Substitutions in a minibinder against a YCII-related domain

The target was a bacterial YCII-related domain-containing protein, or possibly one domain of it: MFFIVNTSHKPGRVKTGSDEQLAFADFLRNHPDHPDVVVHNAGPTHERDFDTADGFLLIVEAPSLDAVRAFVDDSSYCKAGTLSDVQIRMWDWRTGRPD

The starting design was an 89-residue minibinder: SSFIEELLRQNPSEELRELVRFLRRRVRQEIKNKGPAKATRADLLELAGRSLAQESMRDYVGKAGITPEQAERVMIELFGIVKAELLNQ

Predicted starting complex, target first:
Amino acid sequence: MFFIVNTSHKPGRVKTGSDEQLAFADFLRNHPDHPDVVVHNAGPTHERDFDTADGFLLIVEAPSLDAVRAFVDDSSYCKAGTLSDVQIRMWDWRTGRPD
Amino acid sequence: SSFIEELLRQNPSEELRELVRFLRRRVRQEIKNKGPAKATRADLLELAGRSLAQESMRDYVGKAGITPEQAERVMIELFGIVKAELLNQ
Repeated sequence: MFFIVNTSHKPGRVKTGSDEQLAFADFLRNHPDHPDVVVHNAGPTHERDFDTADGFLLIVEAPSLDAVRAFVDDSSYCKAGTLSDVQIRMWDWRTGRPD
Repeated sequence: SSFIEELLRQNPSEELRELVRFLRRRVRQEIKNKGPAKATRADLLELAGRSLAQESMRDYVGKAGITPEQAERVMIELFGIVKAELLNQ
């Protein structure tokens, strides 16, 4: 089952290339406590410029919504209190769906 | 013929096809994370154990109409296939 995760950061919290952003990227690649999660696509989102990230967008695959919530809750961003909003939706991936 | 092919021939359900696709993508992620040359069968068996201990995964496997033991055999076969594919890239 595929999900989209769309988050907002607290303003100015995440600078492009920062240790916080790199730690989150590492979590997305290597999450041994979440063996039921596959991260397909991920990237920071920007409102004004590329100097700070205003949030991120994920495409993930997991057996349930609860598995995705647990994954996001265990992320370095969530633990640090960086996130101001989190939206998780089931996604009917039609165009470009992986094999 | 492979264990996966025989399993799908005996149970041609969409639920089982989707589970096999998910397990392939999950195994691929693990091999890529470890490094294709460094990833071992022991790494896969550790992943399978942690994955199949999850209630959500056991429910998914059960809905697909196979046992956890069959799902582990599927993951072992996928490991060999996917590791070889990634080493040839």

The site combined a target loop containing P32, P35 and D36, strand residues including V38 and E61, nearby P63, and the tail from R97 to D99. The binder's second helix lay across the strands and reached the tail, its third met P35, and its fourth met D36 and P63. All structures and binding outcomes described here were computed, and none was measured in an experiment.

The first mutant changed L to I at position 47 and ranked worse than the starting design. Binder L47 had rested against target P35, which isoleucine only grazed, and binder R50 lost its packing against target P32. Branching closer to the backbone may have fitted this loop less well.

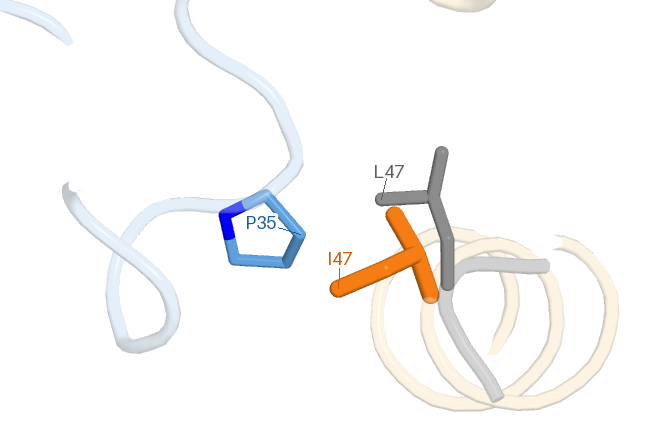
L to I at position 47 beside target P35, with the old side chain gray, the new one orange and the target blue. Only one of the repeated predictions is pictured each time, with dashes for its possible hydrogen bonds; the description keeps to bonds found in a majority of the models.

Changing F to M at position 22 and Q to I at position 29 made binding far less likely, by the model. No reliable pose emerged. Binder F22 had lain against target D36 and E61, while Q29 had hydrogen bonded to target H31 and the backbone of V37 and V39. An isoleucine side chain cannot make those bonds, though either substitution could have caused the decline.

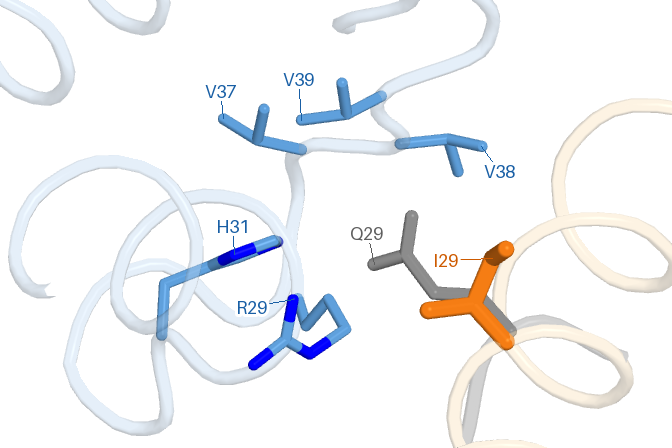
Q to I at position 29, overlaid on the earlier pose, with target H31, V37, V38 and V39.

With E to W at position 18 and R to M at position 50, the predicted effect was negative. Tryptophan traded a salt bridge to target R97 for packing against F2 and R97. Methionine still touched target P35 but lost arginine's packing and backbone hydrogen bond at P32. The added nonpolar contact apparently did not repay these losses.

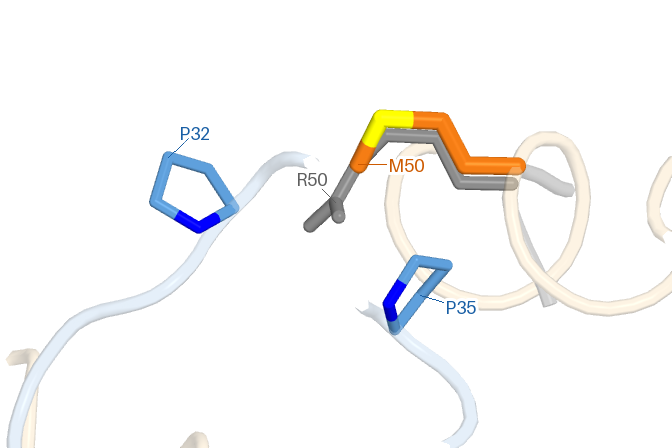
R to M at position 50, with target P32 and P35.

The mutant with F to L at position 22 and S to F at position 56 ranked far worse. It could not be placed confidently on the target. It removed both the aromatic ring beside target D36 and the serine hydroxyl that had bonded to that residue, so their effects could not be separated.

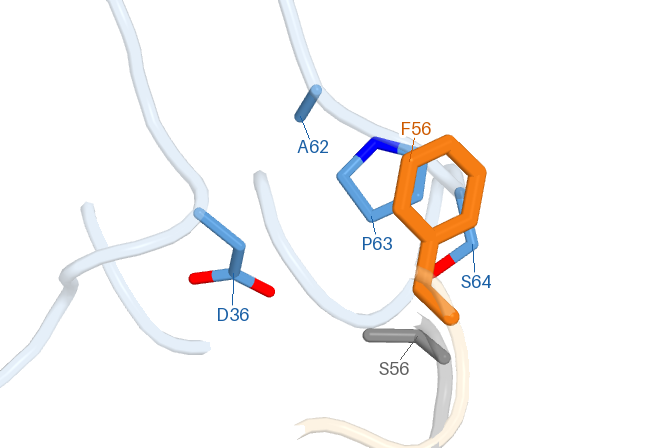
S to F at position 56, overlaid on the earlier pose, near target D36 and P63.

Pairing F to M at position 22 with Q to V at position 54 gave much weaker predicted binding. Binder Q54 had leaned on target P35, but the new contacts were too uncertain to read. Loss of F22 was becoming a common thread, although it had always come with another substitution.

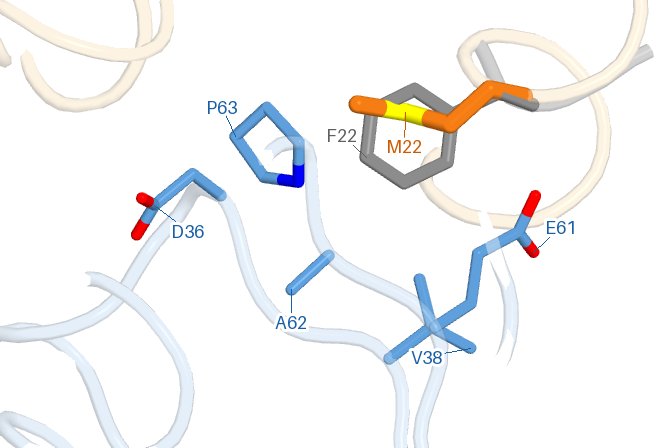
F to M at position 22, with target D36, V38 and E61.

Next came R to T at position 25 and K to E at position 63, which ranked worse. Binder R25 had formed a salt bridge with target E61 and hydrogen bonds to the backbone of P98 and D99, whereas threonine touched only V38. Binder R21 took over the bridge, but Q29 lost its bonds to the target backbone. Binder position 63 made no stable contact in either form.

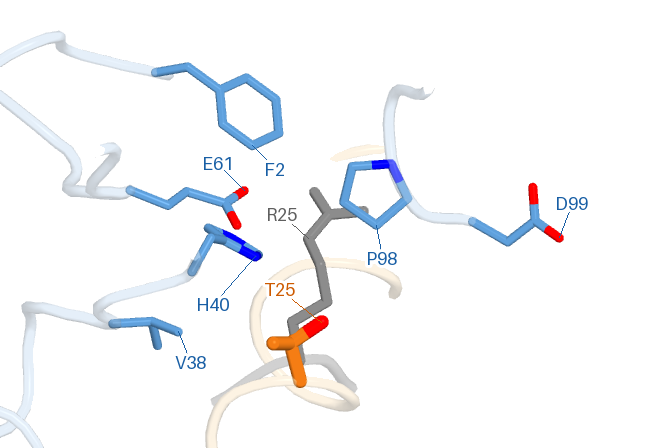
R to T at position 25, with target V38, E61, P98 and D99.

P to L at position 68 was predicted to bind more tightly, and this mutant became the current lead. Neither residue, in the fifth helix, had a lasting contact with the target. Elsewhere, binder F22 gained contact with target V38 and binder L47 left target P35. Leucine generally suits a helix better than proline, so the benefit may have been indirect.

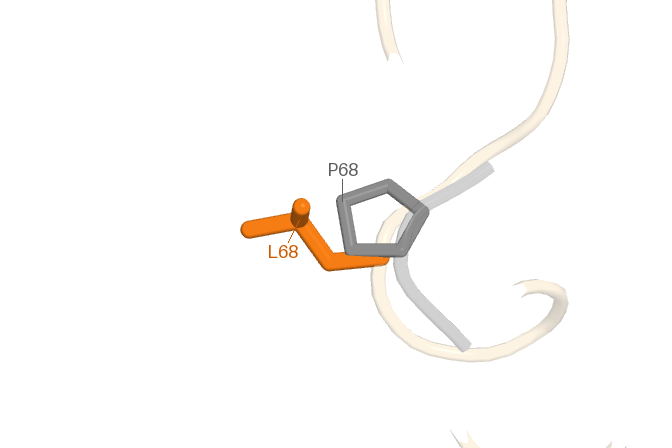
P to L at position 68, with no target residue close enough to show.

On that background, R to H at position 25 with Y to L at position 60 ranked worse. Histidine hydrogen bonded to target E61 in place of the salt bridge and lost the backbone bond to P98. Leucine kept tyrosine's contact with target P63, though with a smaller side chain, and binder S51 slipped off target P35.

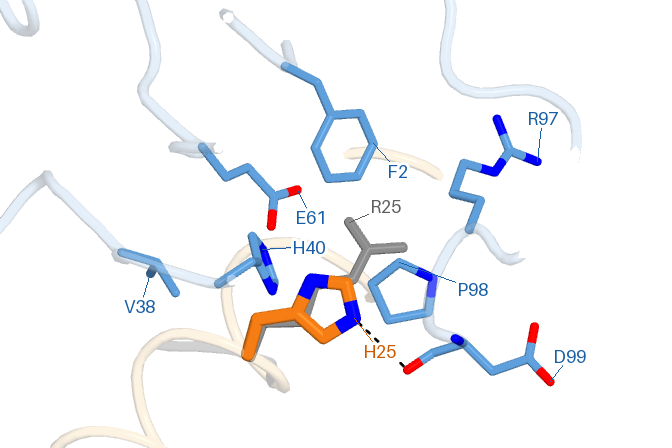
R to H at position 25, with target H40, E61, P98 and D99.

N to Q at position 33 and S to D at position 51 had a strongly negative predicted effect. The model found no trustworthy arrangement. In the current lead, N33 only brushed target R29 and N30, while S51 sat against target P35. An aspartate near the loop carrying target D33 and D36 may have been repelled.

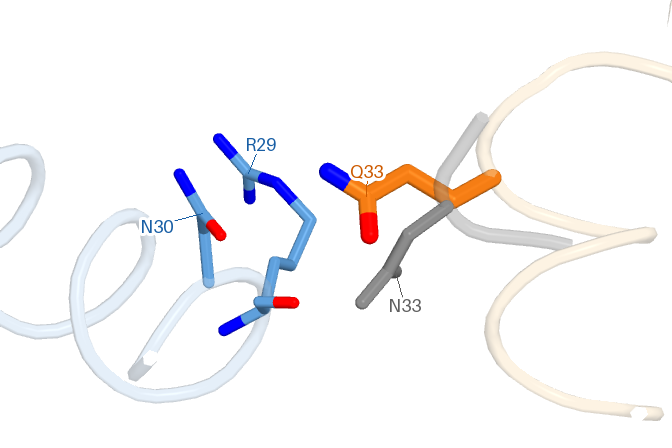
N to Q at position 33, with target R29 and N30.

With R to V at position 25 and M to H at position 57, the design was far less likely to bind, by the model. Its placement was uncertain. Valine could not supply arginine's salt bridge to target E61, and histidine replaced a flexible side chain that had fitted against target D36.

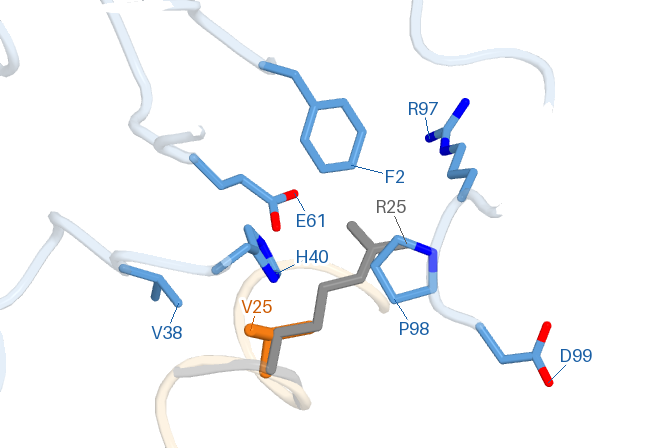
R to V at position 25, with target H40, E61 and P98.

R to K at position 25 together with R to A at position 50 ranked far worse. There was no dependable pose to inspect. Lysine kept the charge but not arginine's broad hydrogen-bonding group, and alanine removed the side chain that had bonded to the backbone of target P32. Both losses may have mattered.

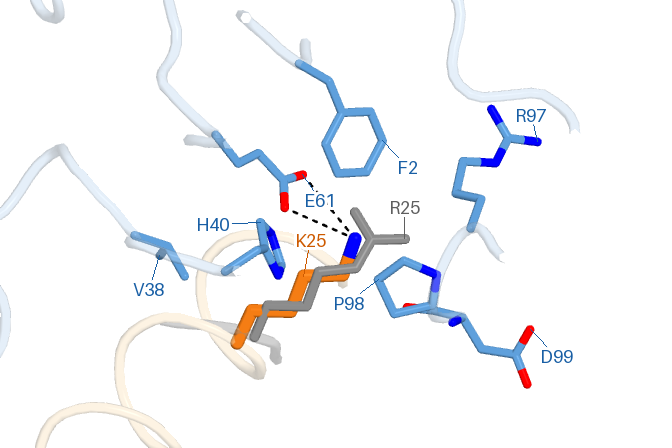
R to K at position 25, with target E61, P98 and D99.

Predicted binding was much weaker after R to T at position 26 and S to P at position 51. Binder R26 had bonded to the backbone of target P35 and lain against P35 and V38, which threonine scarcely reached. Binder F22 also lost V38. Proline still touched target P35, but it may have strained the third helix.

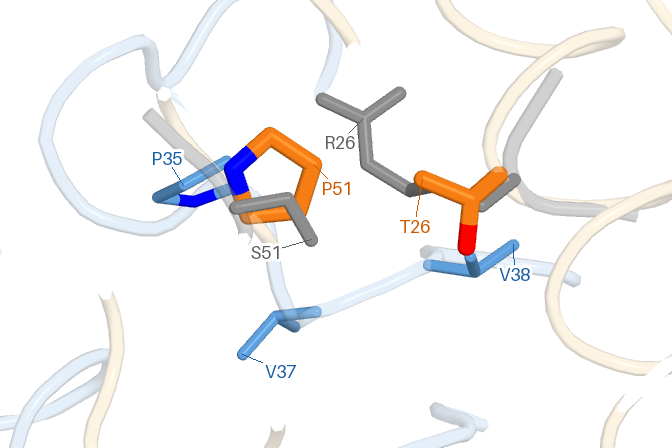
R to T at position 26 and S to P at position 51, with target P35, V37 and V38.

E to L at position 18 with R to H at position 25 left the ranking about the same, and the current lead was kept. The salt bridges to target R97 and E61 disappeared. However, histidine nestled against target V38 and H40 and hydrogen bonded to E61 and the backbone of both P98 and D99, which may have compensated.

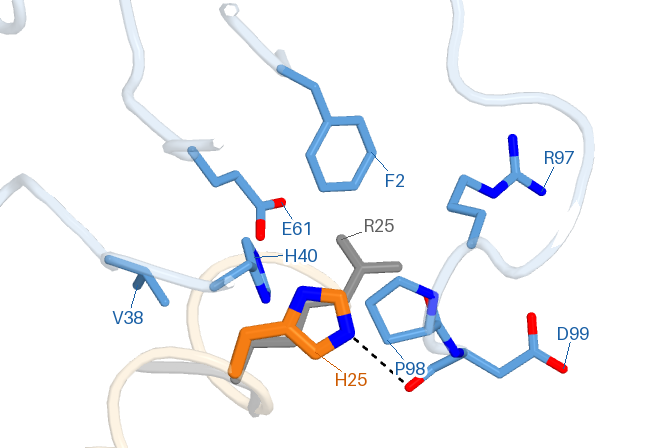
R to H at position 25, with target V38, H40, E61, P98 and D99.

On its own, Q to M at position 29 ranked worse. Methionine lay against target H31 and V38 but gave up the hydrogen bonds to H31 and the backbone of V37 and V39. Since the two side chains are similar in size, the result suggested that glutamine's amide, which can both donate and accept hydrogen bonds, was what counted.

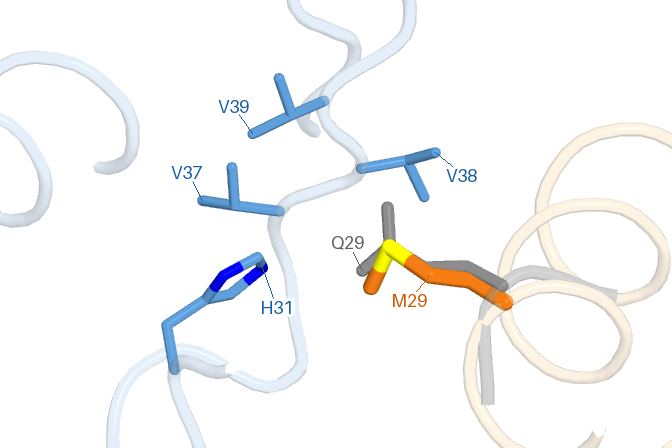
Q to M at position 29, with target H31, V37, V38 and V39.

Combining S to M at position 51 with Q to K at position 54 had a positive predicted effect, and both joined L68 in the current lead. Each position kept its contact with target P35, while lysine exchanged packing against D36 for a hydrogen bond to the backbone of D33. A larger nonpolar partner for the proline ring or a positive charge near this acidic loop could each have helped.

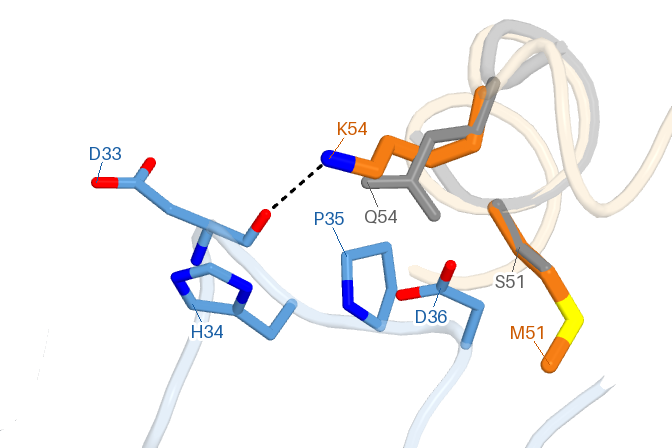
S to M at position 51 and Q to K at position 54, with target D33, P35 and D36.

F to I at position 22 and R to K at position 25 made predicted binding far weaker. No convincing complex emerged. By then binder F22 covered target D36, V38, E61 and A62, a patch that isoleucine might not span, and lysine may not have reproduced arginine's bonds to the tail.

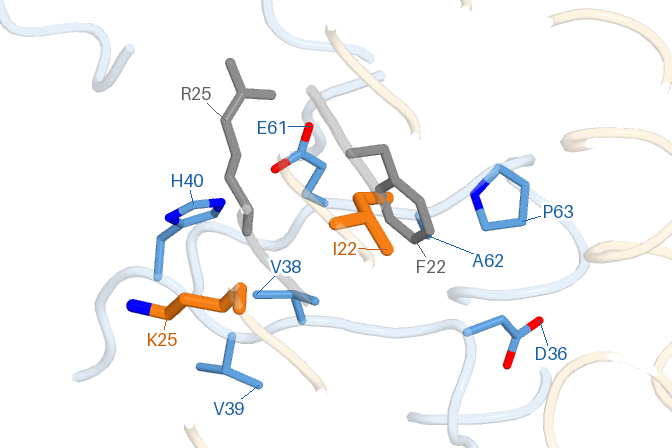
F to I at position 22 and R to K at position 25, with target D36, V38, H40 and E61.

The mutant carrying R to K at position 21 and L to H at position 78 ranked better and became the current lead. Neither position held a steady target contact before or after. Binder R24 gained a hydrogen bond to the backbone of target D99, and R25 settled against target P98, but the contacts did not reveal which substitution was responsible, or how.

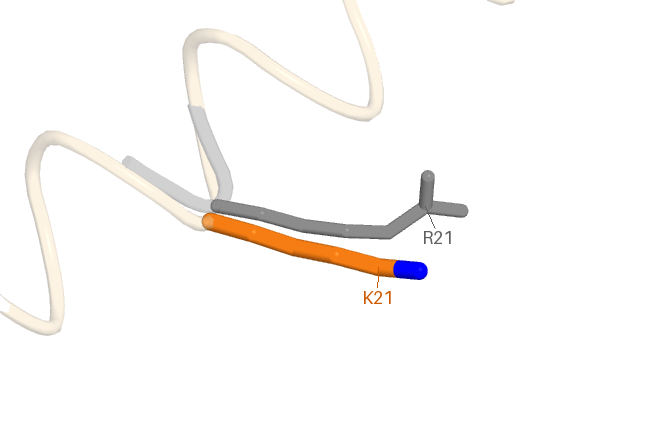
R to K at position 21, with no target residue close enough to show.

A to E at position 42 with E to K at position 55 was predicted to be roughly neutral, and neither was kept. These positions, in the third and fourth helices, had no persistent contact with the target, which may be why the charge changes mattered little.

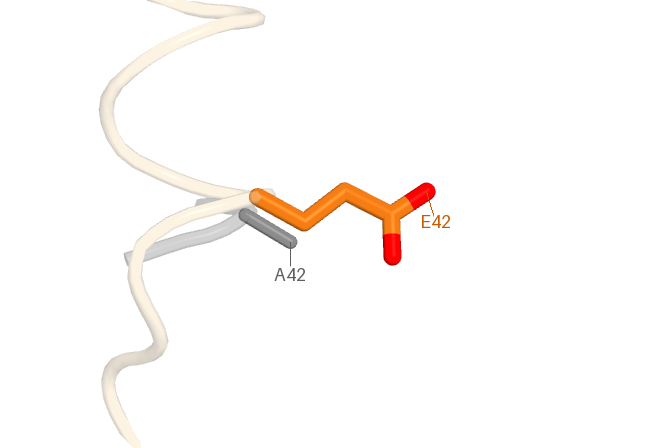
A to E at position 42, with no target residue near enough to draw.

F to K at position 22 with Q to M at position 29 ranked far worse. The binder's position on the target was unresolved. Methionine at 29 had already been unfavorable alone, and replacing the aromatic ring with a flexible, charged chain probably added to the cost.

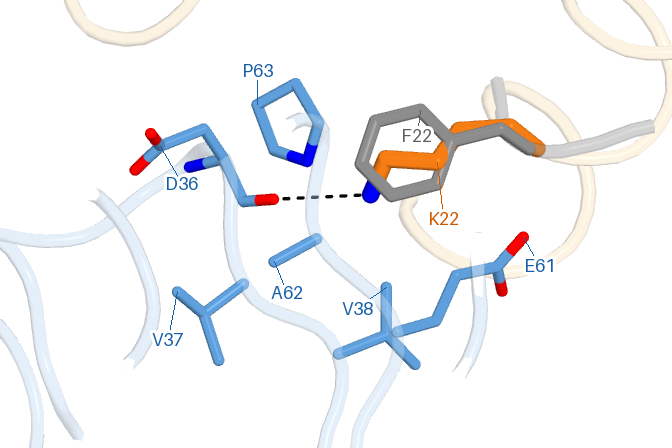
F to K at position 22, with target D36, V38, E61 and A62.

The best design overall carried R to K at position 21, S to M at position 51, Q to K at position 54, P to L at position 68 and L to H at position 78. It ranked far better than the start, and its interface was predicted with confidence.

Its sequence was: SSFIEELLRQNPSEELRELVKFLRRRVRQEIKNKGPAKATRADLLELAGRMLAKESMRDYVGKAGITLEQAERVMIEHFGIVKAELLNQ

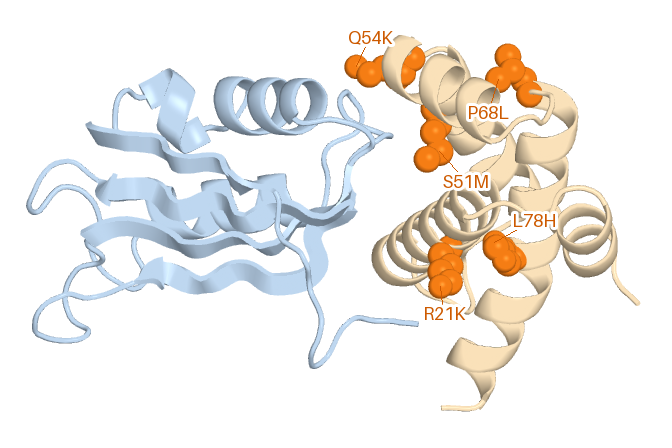
The final complex, with the target pale blue, the binder pale orange and the substituted side chains as orange spheres.

Against this target, the predictions favored a second helix with an aromatic F22 over target D36, V38, E61 and A62, a long R26 reaching the backbone of target P35, and the amide of Q29 bonding to target H31, V37 and V39. Position 25 suited a side chain able to bond to both target E61 and the tail. Arginine did so, and histidine held level in one of its two pairings. Among these positions only 29 was changed alone, so the other preferences rested on paired substitutions.

Around target P35, the predictions favored nonpolar M51 flanked by R50 and K54, whose long, positive side chains bonded to the loop's backbone. Binder S56, M57 and Y60 completed the interface at target D36 and P63, and substitutions outside the contact surface also improved the ranking. The models argued against replacing F22, stripping hydrogen-bonding groups from positions 25, 26, 29 or 50 and, less certainly, putting aspartate or proline at 51 or a bulky ring at 56.